# Fitting a nanobody to a mixed polar and nonpolar surface

Exposed β-strands pose an awkward chemical problem. Their nonpolar side chains offer surface to bury, but the amides and charged groups among them lose contact with water when covered and need new partners. Here the strands and neighbouring loops belonged to a multi-ubiquitin domain-containing protein from an uncultured archaeon, and the binder was a nanobody. All structures and effects on binding described here came from prediction, not from laboratory tests.

Target sequence: MENQNKDKDIKYTVNDKEQETDQKVMTPRAILEKAGIDPTLNYLVQIEGKKQISYKDSPDQNIEMHNNMKFISISTGPTPVS

Starting nanobody: QVQLVESGGGLVQAGDSLRVSCAGSGFLVRYFTMGWFRQAPGKEREFVASITYGGSANYADSVRGRFTISRDNAESMMYLQMNSLKPEDTAVYYCAAFLSLDDPSDDPSEYEYWGQGTQVTVSS

A model of the two together, with the target as the first chain:
Amino acid sequence: MENQNKDKDIKYTVNDKEQETDQKVMTPRAILEKAGIDPTLNYLVQIEGKKQISYKDSPDQNIEMHNNMKFISISTGPTPVS
Amino acid sequence: QVQLVESGGGLVQAGDSLRVSCAGSGFLVRYFTMGWFRQAPGKEREFVASITYGGSANYADSVRGRFTISRDNAESMMYLQMNSLKPEDTAVYYCAAFLSLDDPSDDPSEYEYWGQGTQVTVSS
Repeated sequence: MENQNKDKDIKYTVNDKEQETDQKVMTPRAILEKAGIDPTLNYLVQIEGKKQISYKDSPDQNIEMHNNMKFISISTGPTPVS
Repeated sequence: QVQLVESGGGLVQAGDSLRVSCAGSGFLVRYFTMGWFRQAPGKEREFVASITYGGSANYADSVRGRFTISRDNAESMMYLQMNSLKPEDTAVYYCAAFLSLDDPSDDPSEYEYWGQGTQVTVSS
């Protein structure tokens, strides 16, 4: 683990929090799961400049990952009792 | 879920000022354009004002120069300062939001999230 080639990791954000992956392709479900977000209660949106790409209806679509991608999650399910 | 709750409505006299507030709860309201719409009895809901995260604001002509929209992103609040109120400003005022970084849209069909509304009544 300490010997990973850091230059090969792809860096992106989910909800403004830093993430990294060594996978060139991920699904919205996997991106949410890796960020600790329940994909049955949230969907992923990609922020790309002025555009928003919603994955609400395509949680298993392949996304080609590259540096500086930005994602947010939007809740669709009941909020757990806090 | 993103939730929006308005407050600050009430009964005032023509010429008075009033500030209504919208409290956002949920994550990342800063990715949202926020807006105010209003609806008087028997009328269609109409655009009042909107503001982007960066502070770019849009106003309906009927309120331009009298109303000021602002937001406090750290507190997840949006405000509408209403000066020189007229009886025709009487309506239920709704806070609304949609996911957009730079579009201060005046089109209610763009707005995904809506509050319950707060009543503003301006007597003559």

Numbering runs sequentially along each chain, without an antibody scheme. Every mutation was in the nanobody, and each mutant was compared with its parent sequence, the best design up to that point.

## 1. Leu28Lys and Tyr31Val

Under Leu28Lys and Tyr31Val, predicted affinity went down. Both positions lay in CDR1, the first binding loop. In the parent, Leu28 rested against the target's Asn15 and Ile72. Tyr31 hydrogen-bonded to the target's Asp16 and lay against Ile47, Lys70 and Ile72. The mutant could not be placed reliably, so its contacts were unknown. Valine probably lacked the ring's reach, while lysine brought charge to a partly nonpolar spot.

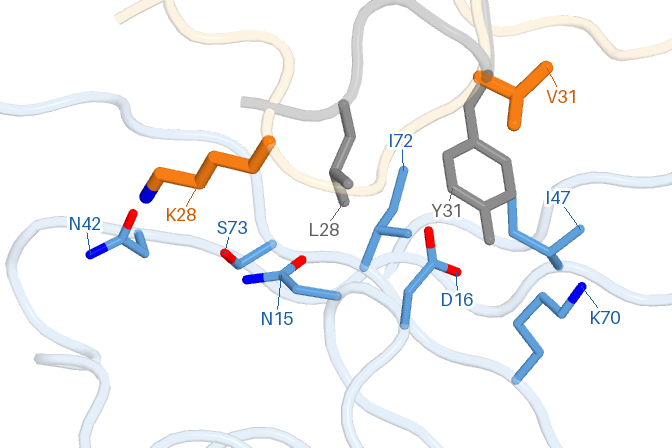
Leu28Lys and Tyr31Val laid onto the parent's pose near target Asn15, Asp16, Ile47, Lys70 and Ile72, with old side chains gray, new ones orange and target residues blue. Here and below, any dashes link polar atoms that lie close in one sampled model; some don't hold up in repeat predictions, and the text doesn't count them.

## 2. Leu28Asn and Tyr31Phe

Judged against the parent sequence, the Leu28Asn and Tyr31Phe mutant had a looser predicted hold. No dependable binding geometry emerged. Phenylalanine kept the ring but lacked the hydroxyl that presumably bonded to the target's Asp16, and asparagine made position 28 polar. Either change could have been responsible.

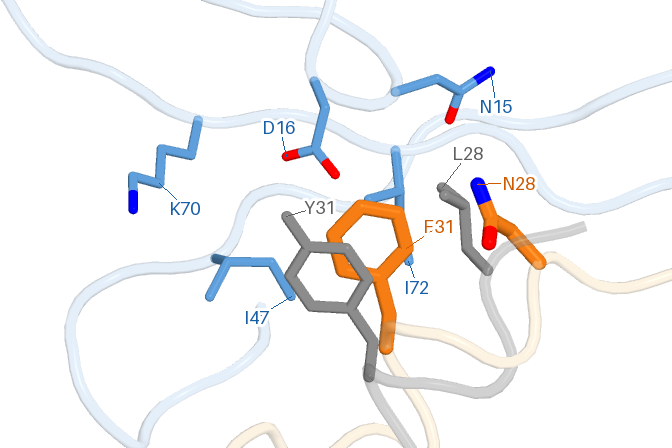
Leu28Asn and Tyr31Phe beside target Asn15, Asp16, Ile47, Lys70 and Ile72.

## 3. Leu28Gln and Tyr31Trp

As a result of Leu28Gln and Tyr31Trp, affinity was predicted to be lost. The placement was again uncertain. Tryptophan is bulkier than tyrosine and holds its hydrogen-bond donor elsewhere, so it may have fitted poorly among the target's Asp16, Ile47 and Ile72. Glutamine also removed leucine's nonpolar tip.

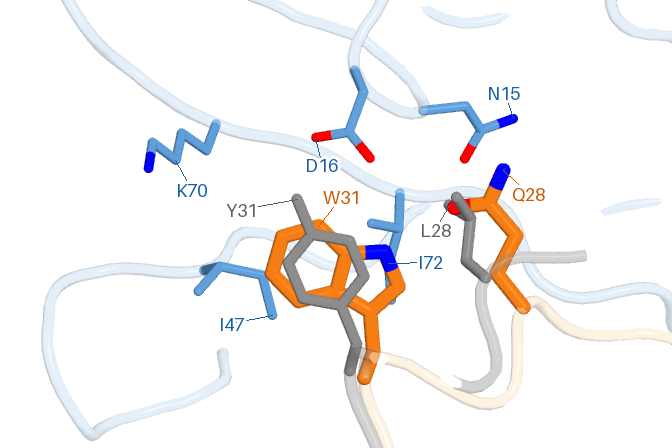
Leu28Gln and Tyr31Trp with target Asn15, Asp16, Ile47, Lys70 and Ile72.

## 4. Arg30Tyr and Tyr31Leu

Here Arg30Tyr and Tyr31Leu were examined, and modelled binding was diminished. The parent's Arg30 formed a salt bridge with the target's Asp16. Tyrosine could not supply that charge, nor could leucine replace the hydrogen bond from Tyr31. Leaving the carboxylate without these partners may explain why the mutant found no convincing position.

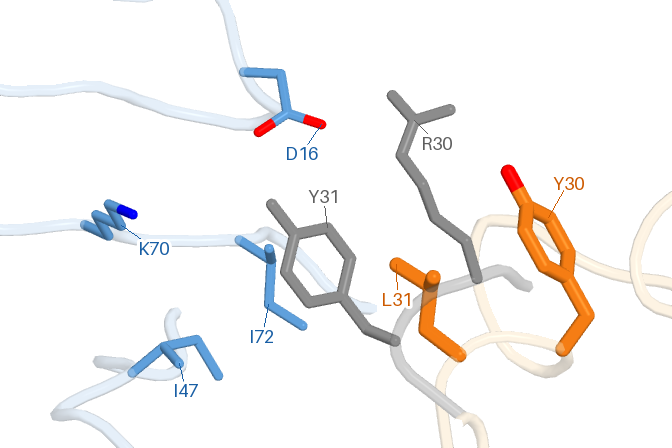
Arg30Tyr and Tyr31Leu near target Asp16, Ile47, Lys70 and Ile72.

## 5. Leu99Phe and Pro108Glu

Under Leu99Phe and Pro108Glu, computed affinity fell. In CDR3, Leu99 had leaned on the target's Val45 and Gln52, whereas Pro108 made no lasting contact. The mutant's geometry was unresolved. The ring might have fitted badly, or replacing a rigid proline with a charged residue might have unsettled the loop.

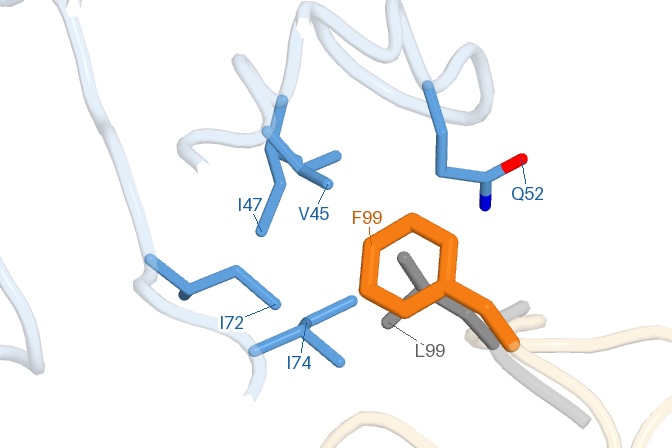
Leu99Phe among target Val45, Ile47, Gln52, Ile72 and Ile74.

## 6. Tyr31Arg and Tyr113His

Relative to the parent, the Tyr31Arg and Tyr113His mutant was predicted to hold more loosely. It yielded no trustworthy complex. Arginine could in principle pair with the target's Asp16, but would also bring positive charge toward Lys70 and the isoleucines. Tyr113, in CDR3, had only grazed the target's Tyr43 and Ile74, making position 31 the likelier cause.

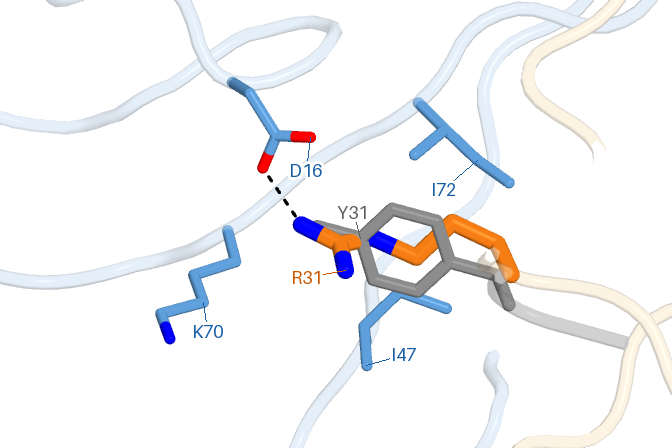
Tyr31Arg near target Asp16, Ile47, Lys70 and Ile72.

## 7. Leu28Asn and Asp102Asn

With Leu28Asn and Asp102Asn, some predicted affinity was lost. Asp102, in CDR3, had formed a salt bridge with the target's Lys50, which a neutral amide could not preserve. Position 28 also became polar beside the target's Ile72. Without a reliable model of the complex, the two effects could not be separated.

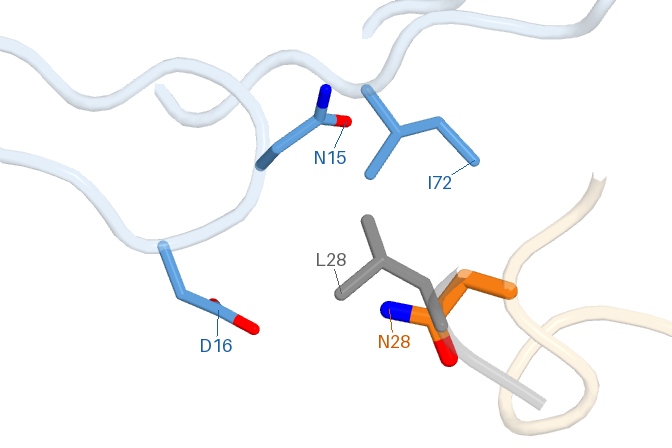
Leu28Asn beside target Asn15, Asp16 and Ile72.

## 8. Leu28Gly and Ser100Gly

Here the mutations were Leu28Gly and Ser100Gly, and predicted binding was essentially unaffected. Gly28 only brushed the target's Ile72, and Gly100, like the serine before it, only brushed Gln52.

The nanobody shifted, however. Its Phe27 met the target's Asn15, its Tyr31 hydrogen-bonded to Lys70, and its Leu101 settled against Gln52. It gave up the salt bridge from Asp102 to the target's Lys50 and a backbone hydrogen bond from Gln1 to the target's Ser75. Gains apparently balanced losses, suggesting that neither Leu28 nor that salt bridge was indispensable. The parent was retained.

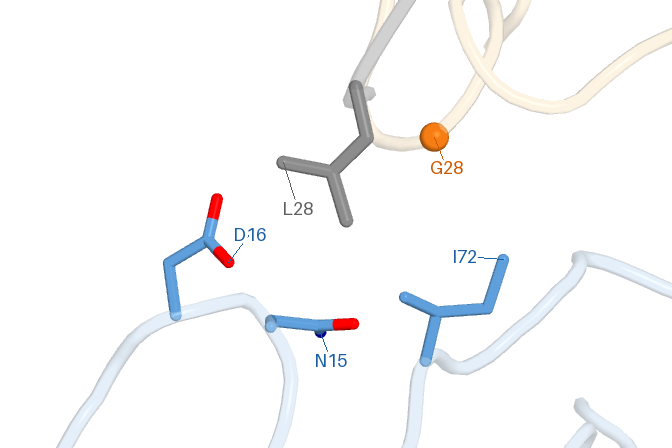
Leu28Gly near target Asn15, Asp16 and Ile72.

## 9. Arg30Phe and Asp102Asn

Under Arg30Phe and Asp102Asn, expected affinity went down. These mutations removed the charges that had paired with the target's Asp16 and Lys50, and no clear binding arrangement remained. Since the previous mutant had managed without the Lys50 bridge, Arg30 was perhaps the greater loss, although that mutant had gained compensating contacts.

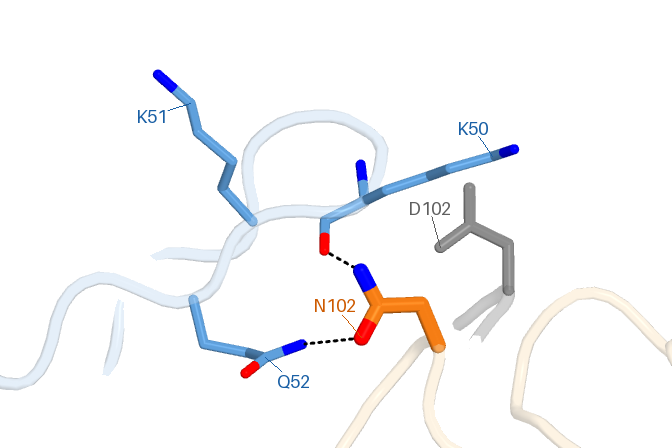
Asp102Asn beside target Lys50, Lys51 and Gln52.

## 10. Leu99Tyr and Leu101Thr

Judged against the parent sequence, the Leu99Tyr and Leu101Thr mutant had a far firmer predicted hold. Leu99 had touched the target's Val45 and Gln52. Tyr99 instead lay against Gln52 and Ile74 and hydrogen-bonded to Gln52. Leu101 had merely skimmed the target's Ile47, Gly49 and Gln52, whereas the smaller Thr101 sat snugly against Gln52. Tyrosine plausibly suited this spot because it could both cover nonpolar surface and partner an amide.

The whole nanobody also moved, bringing its Phe27 onto the target's Asn15, Asp16 and Ile72. It lost the hydrogen bonds from Gln1 to the target's Ser75 and from Tyr31 to Asp16, along with Leu28's contact with Asn15. The gain could not be assigned to either mutation alone, and both were carried forward in the new parent.

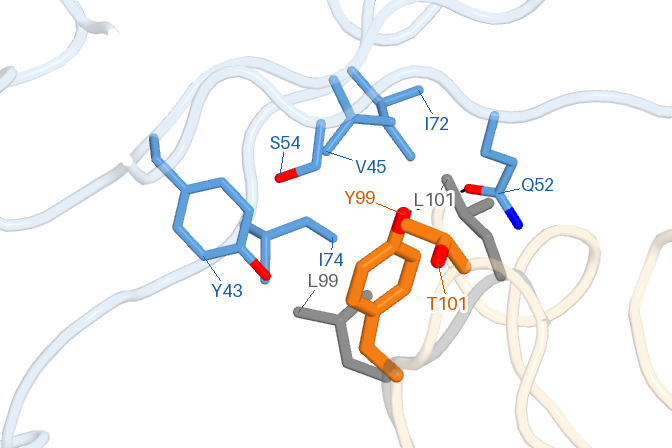
Leu99Tyr and Leu101Thr, with the old binder laid onto the new pose, near target Val45, Gln52, Ile72 and Ile74.

## 11. Leu28Trp and Phe32Met

As a result of Leu28Trp and Phe32Met, predicted affinity was gained. Trp28 exchanged leucine's contact with the target's Ile72 for a hydrogen bond to the backbone of Ser73, presumably through its indole NH. Exposed backbone groups on a strand make good partners for such a donor.

Position 32 made no persistent contact before or after, though methionine could have influenced the loop's shape. The nanobody's Arg30 also came close to the target's Lys70, a potentially repulsive pairing. Both mutations were kept in the parent sequence.

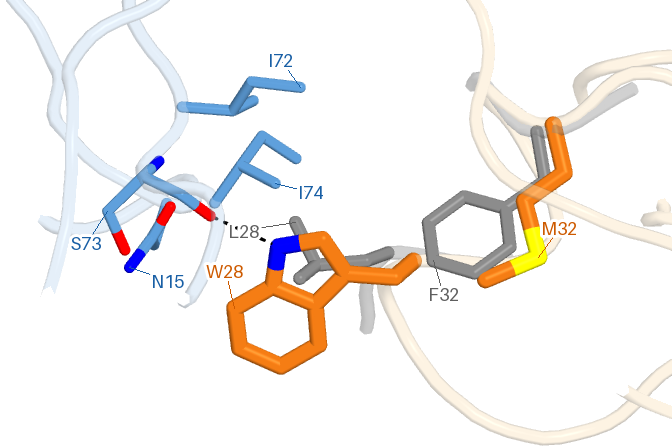
Leu28Trp and Phe32Met with target Asn15, Ile72, Ser73 and Ile74.

## 12. Phe27His and Tyr31His

Here Phe27His and Tyr31His were examined, and computed binding was greatly diminished. In the parent, Phe27 covered the target's Asn15, Asp16 and Ile72. Tyr31 covered Ile47, Lys70 and Ile72, while its backbone hydrogen-bonded to the target's Gln52. The mutant had no credible placement, perhaps because smaller, more polar rings buried the isoleucines poorly.

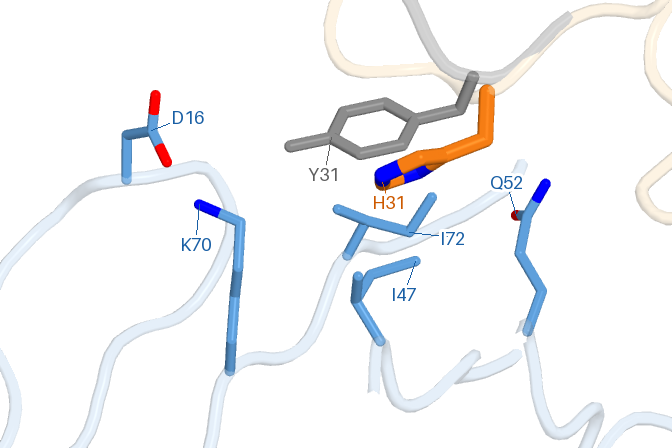
Tyr31His laid onto the parent's pose near target Ile47, Gln52, Lys70 and Ile72.

## 13. Tyr31Ser and Ser100Thr

Under Tyr31Ser and Ser100Thr, predicted affinity dropped steeply. The complex could not be modelled with confidence. Serine retained a hydroxyl but had no ring to cover the target's Ile47 and Ile72. Ser100 had been only marginally in touch with the target's Gln52, so the lost ring seemed the stronger explanation.

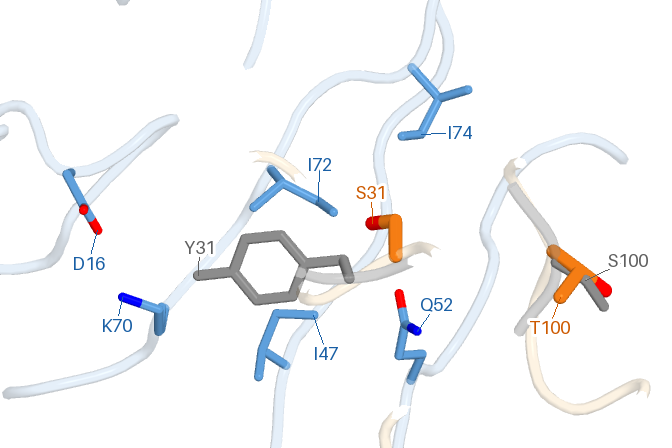
Tyr31Ser and Ser100Thr laid onto the parent's pose near target Ile47, Gln52, Ile72 and Ile74.

## 14. Tyr31Gln and Ser100Asp

Compared with the parent, the Tyr31Gln and Ser100Asp mutant had a much looser modelled hold. Its position on the target was ill defined. Glutamine offered more reach than serine but no broad nonpolar face for the target's isoleucines. Aspartate may have added a cost by placing charge at the interface's edge.

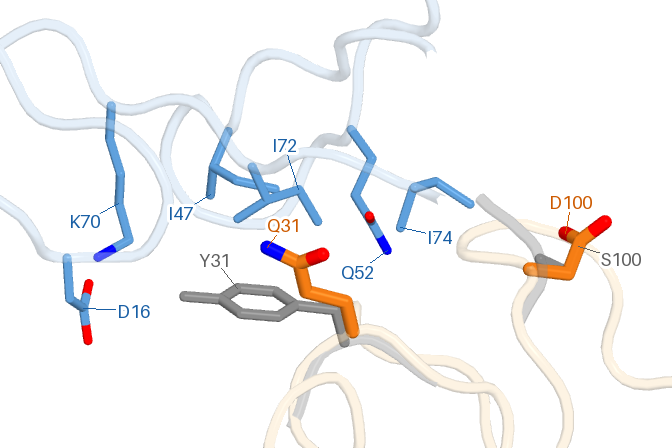
Tyr31Gln and Ser100Asp laid onto the parent's pose near target Ile47, Gln52, Ile72 and Ile74.

## 15. Phe27Tyr and Gly54Lys

As a result of Phe27Tyr and Gly54Lys, much of the predicted affinity was lost. No reliable geometry was found. The added hydroxyl might have crowded the target's Asn15, Asp16 or Ile72. Alternatively, since Gly54 in CDR2 had lain just within reach of the target's Lys50, lysine there might have introduced repulsion or strained the loop.

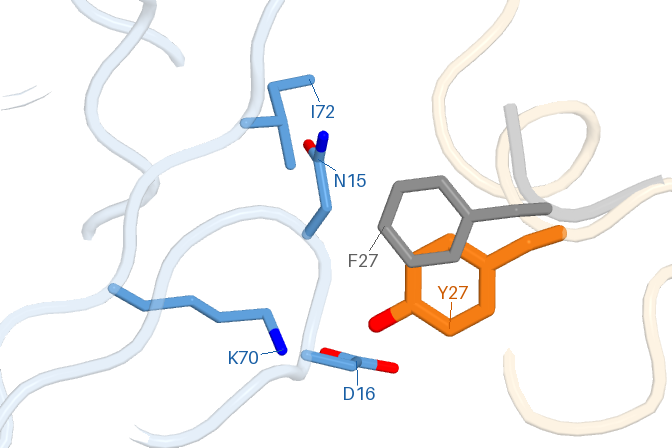
Phe27Tyr laid onto the parent's pose beside target Asn15, Asp16, Lys70 and Ile72.

## 16. Tyr31His and Tyr99Ser

Here Tyr31His was combined with Tyr99Ser, and expected binding was severely diminished. The mutant did not settle into a convincing complex. Serine was probably too short to reproduce Tyr99's contacts with the target's Gln52 and Ile74, while histidine offered less cover for Ile47 and Ile72.

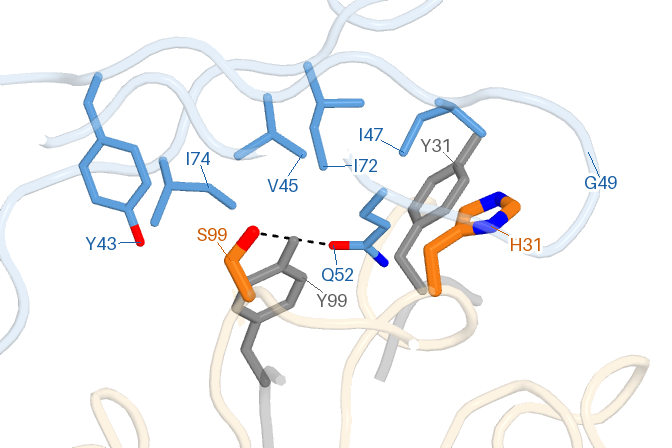
Tyr31His and Tyr99Ser near target Val45, Ile47, Gln52, Ile72 and Ile74.

## 17. Phe27Arg and Tyr53Arg

Under Phe27Arg and Tyr53Arg, predicted affinity went down sharply. Tyr53, in CDR2, had rested against the target's Ile47, Lys50 and Gln52 and hydrogen-bonded to the backbone of Gly49. The mutant's contacts could not be established. Arginine at 53 may have been repelled by the target's Lys50, and arginine at 27 probably covered Ile72 less well than phenylalanine.

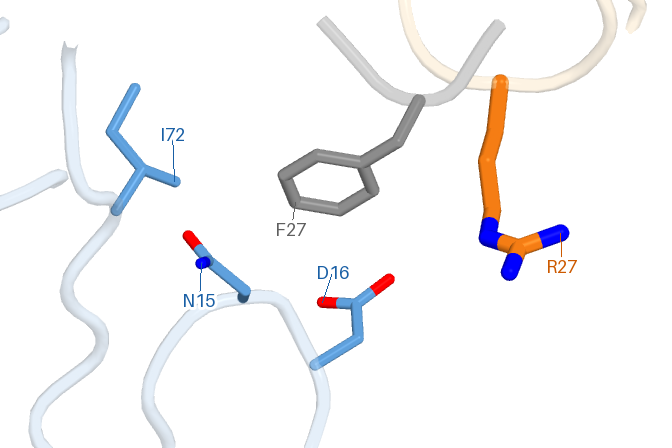
Phe27Arg laid onto the parent's pose near target Asn15, Asp16 and Ile72.

## What the predictions favored

The best design was mutant 11, carrying Leu28Trp, Phe32Met, Leu99Tyr and Leu101Thr. Its predicted binding was far better than that of the starting nanobody, although its interface was modelled with only moderate confidence.

Final sequence: QVQLVESGGGLVQAGDSLRVSCAGSGFWVRYMTMGWFRQAPGKEREFVASITYGGSANYADSVRGRFTISRDNAESMMYLQMNSLKPEDTAVYYCAAFYSTDDPSDDPSEYEYWGQGTQVTVSS

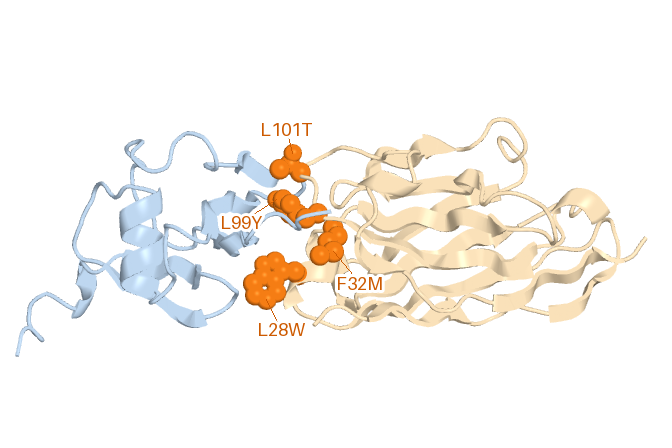
The final complex, with the target pale blue, the nanobody pale orange and side chains that differ from the start shown as orange spheres.

The predictions favored aromatic rings over the target's isoleucines, supported by hydrogen bonds to nearby polar groups. In CDR1, that meant phenylalanine at 27 against the target's Ile72, tyrosine at 31 across Ile47 and Ile72, tryptophan at 28 bonding to the Ser73 backbone, and arginine at 30 pairing with Asp16. In CDR2, tyrosine at 53 covered the target's Ile47 and reached the Gly49 backbone. In CDR3, tyrosine at 99 bridged the target's Gln52 and Ile74, with a compact threonine at 101 also against Gln52.

The predictions disfavored replacing Tyr31, even with another aromatic residue, as every mutant that did so fared worse. They also argued against trading the rings at 27, 53 or 99 for small or charged side chains, removing the charge at 30, or adding positive charge near the target's Lys50. Because mutations always came in pairs, these preferences remained inferences from the overall pattern rather than isolated effects.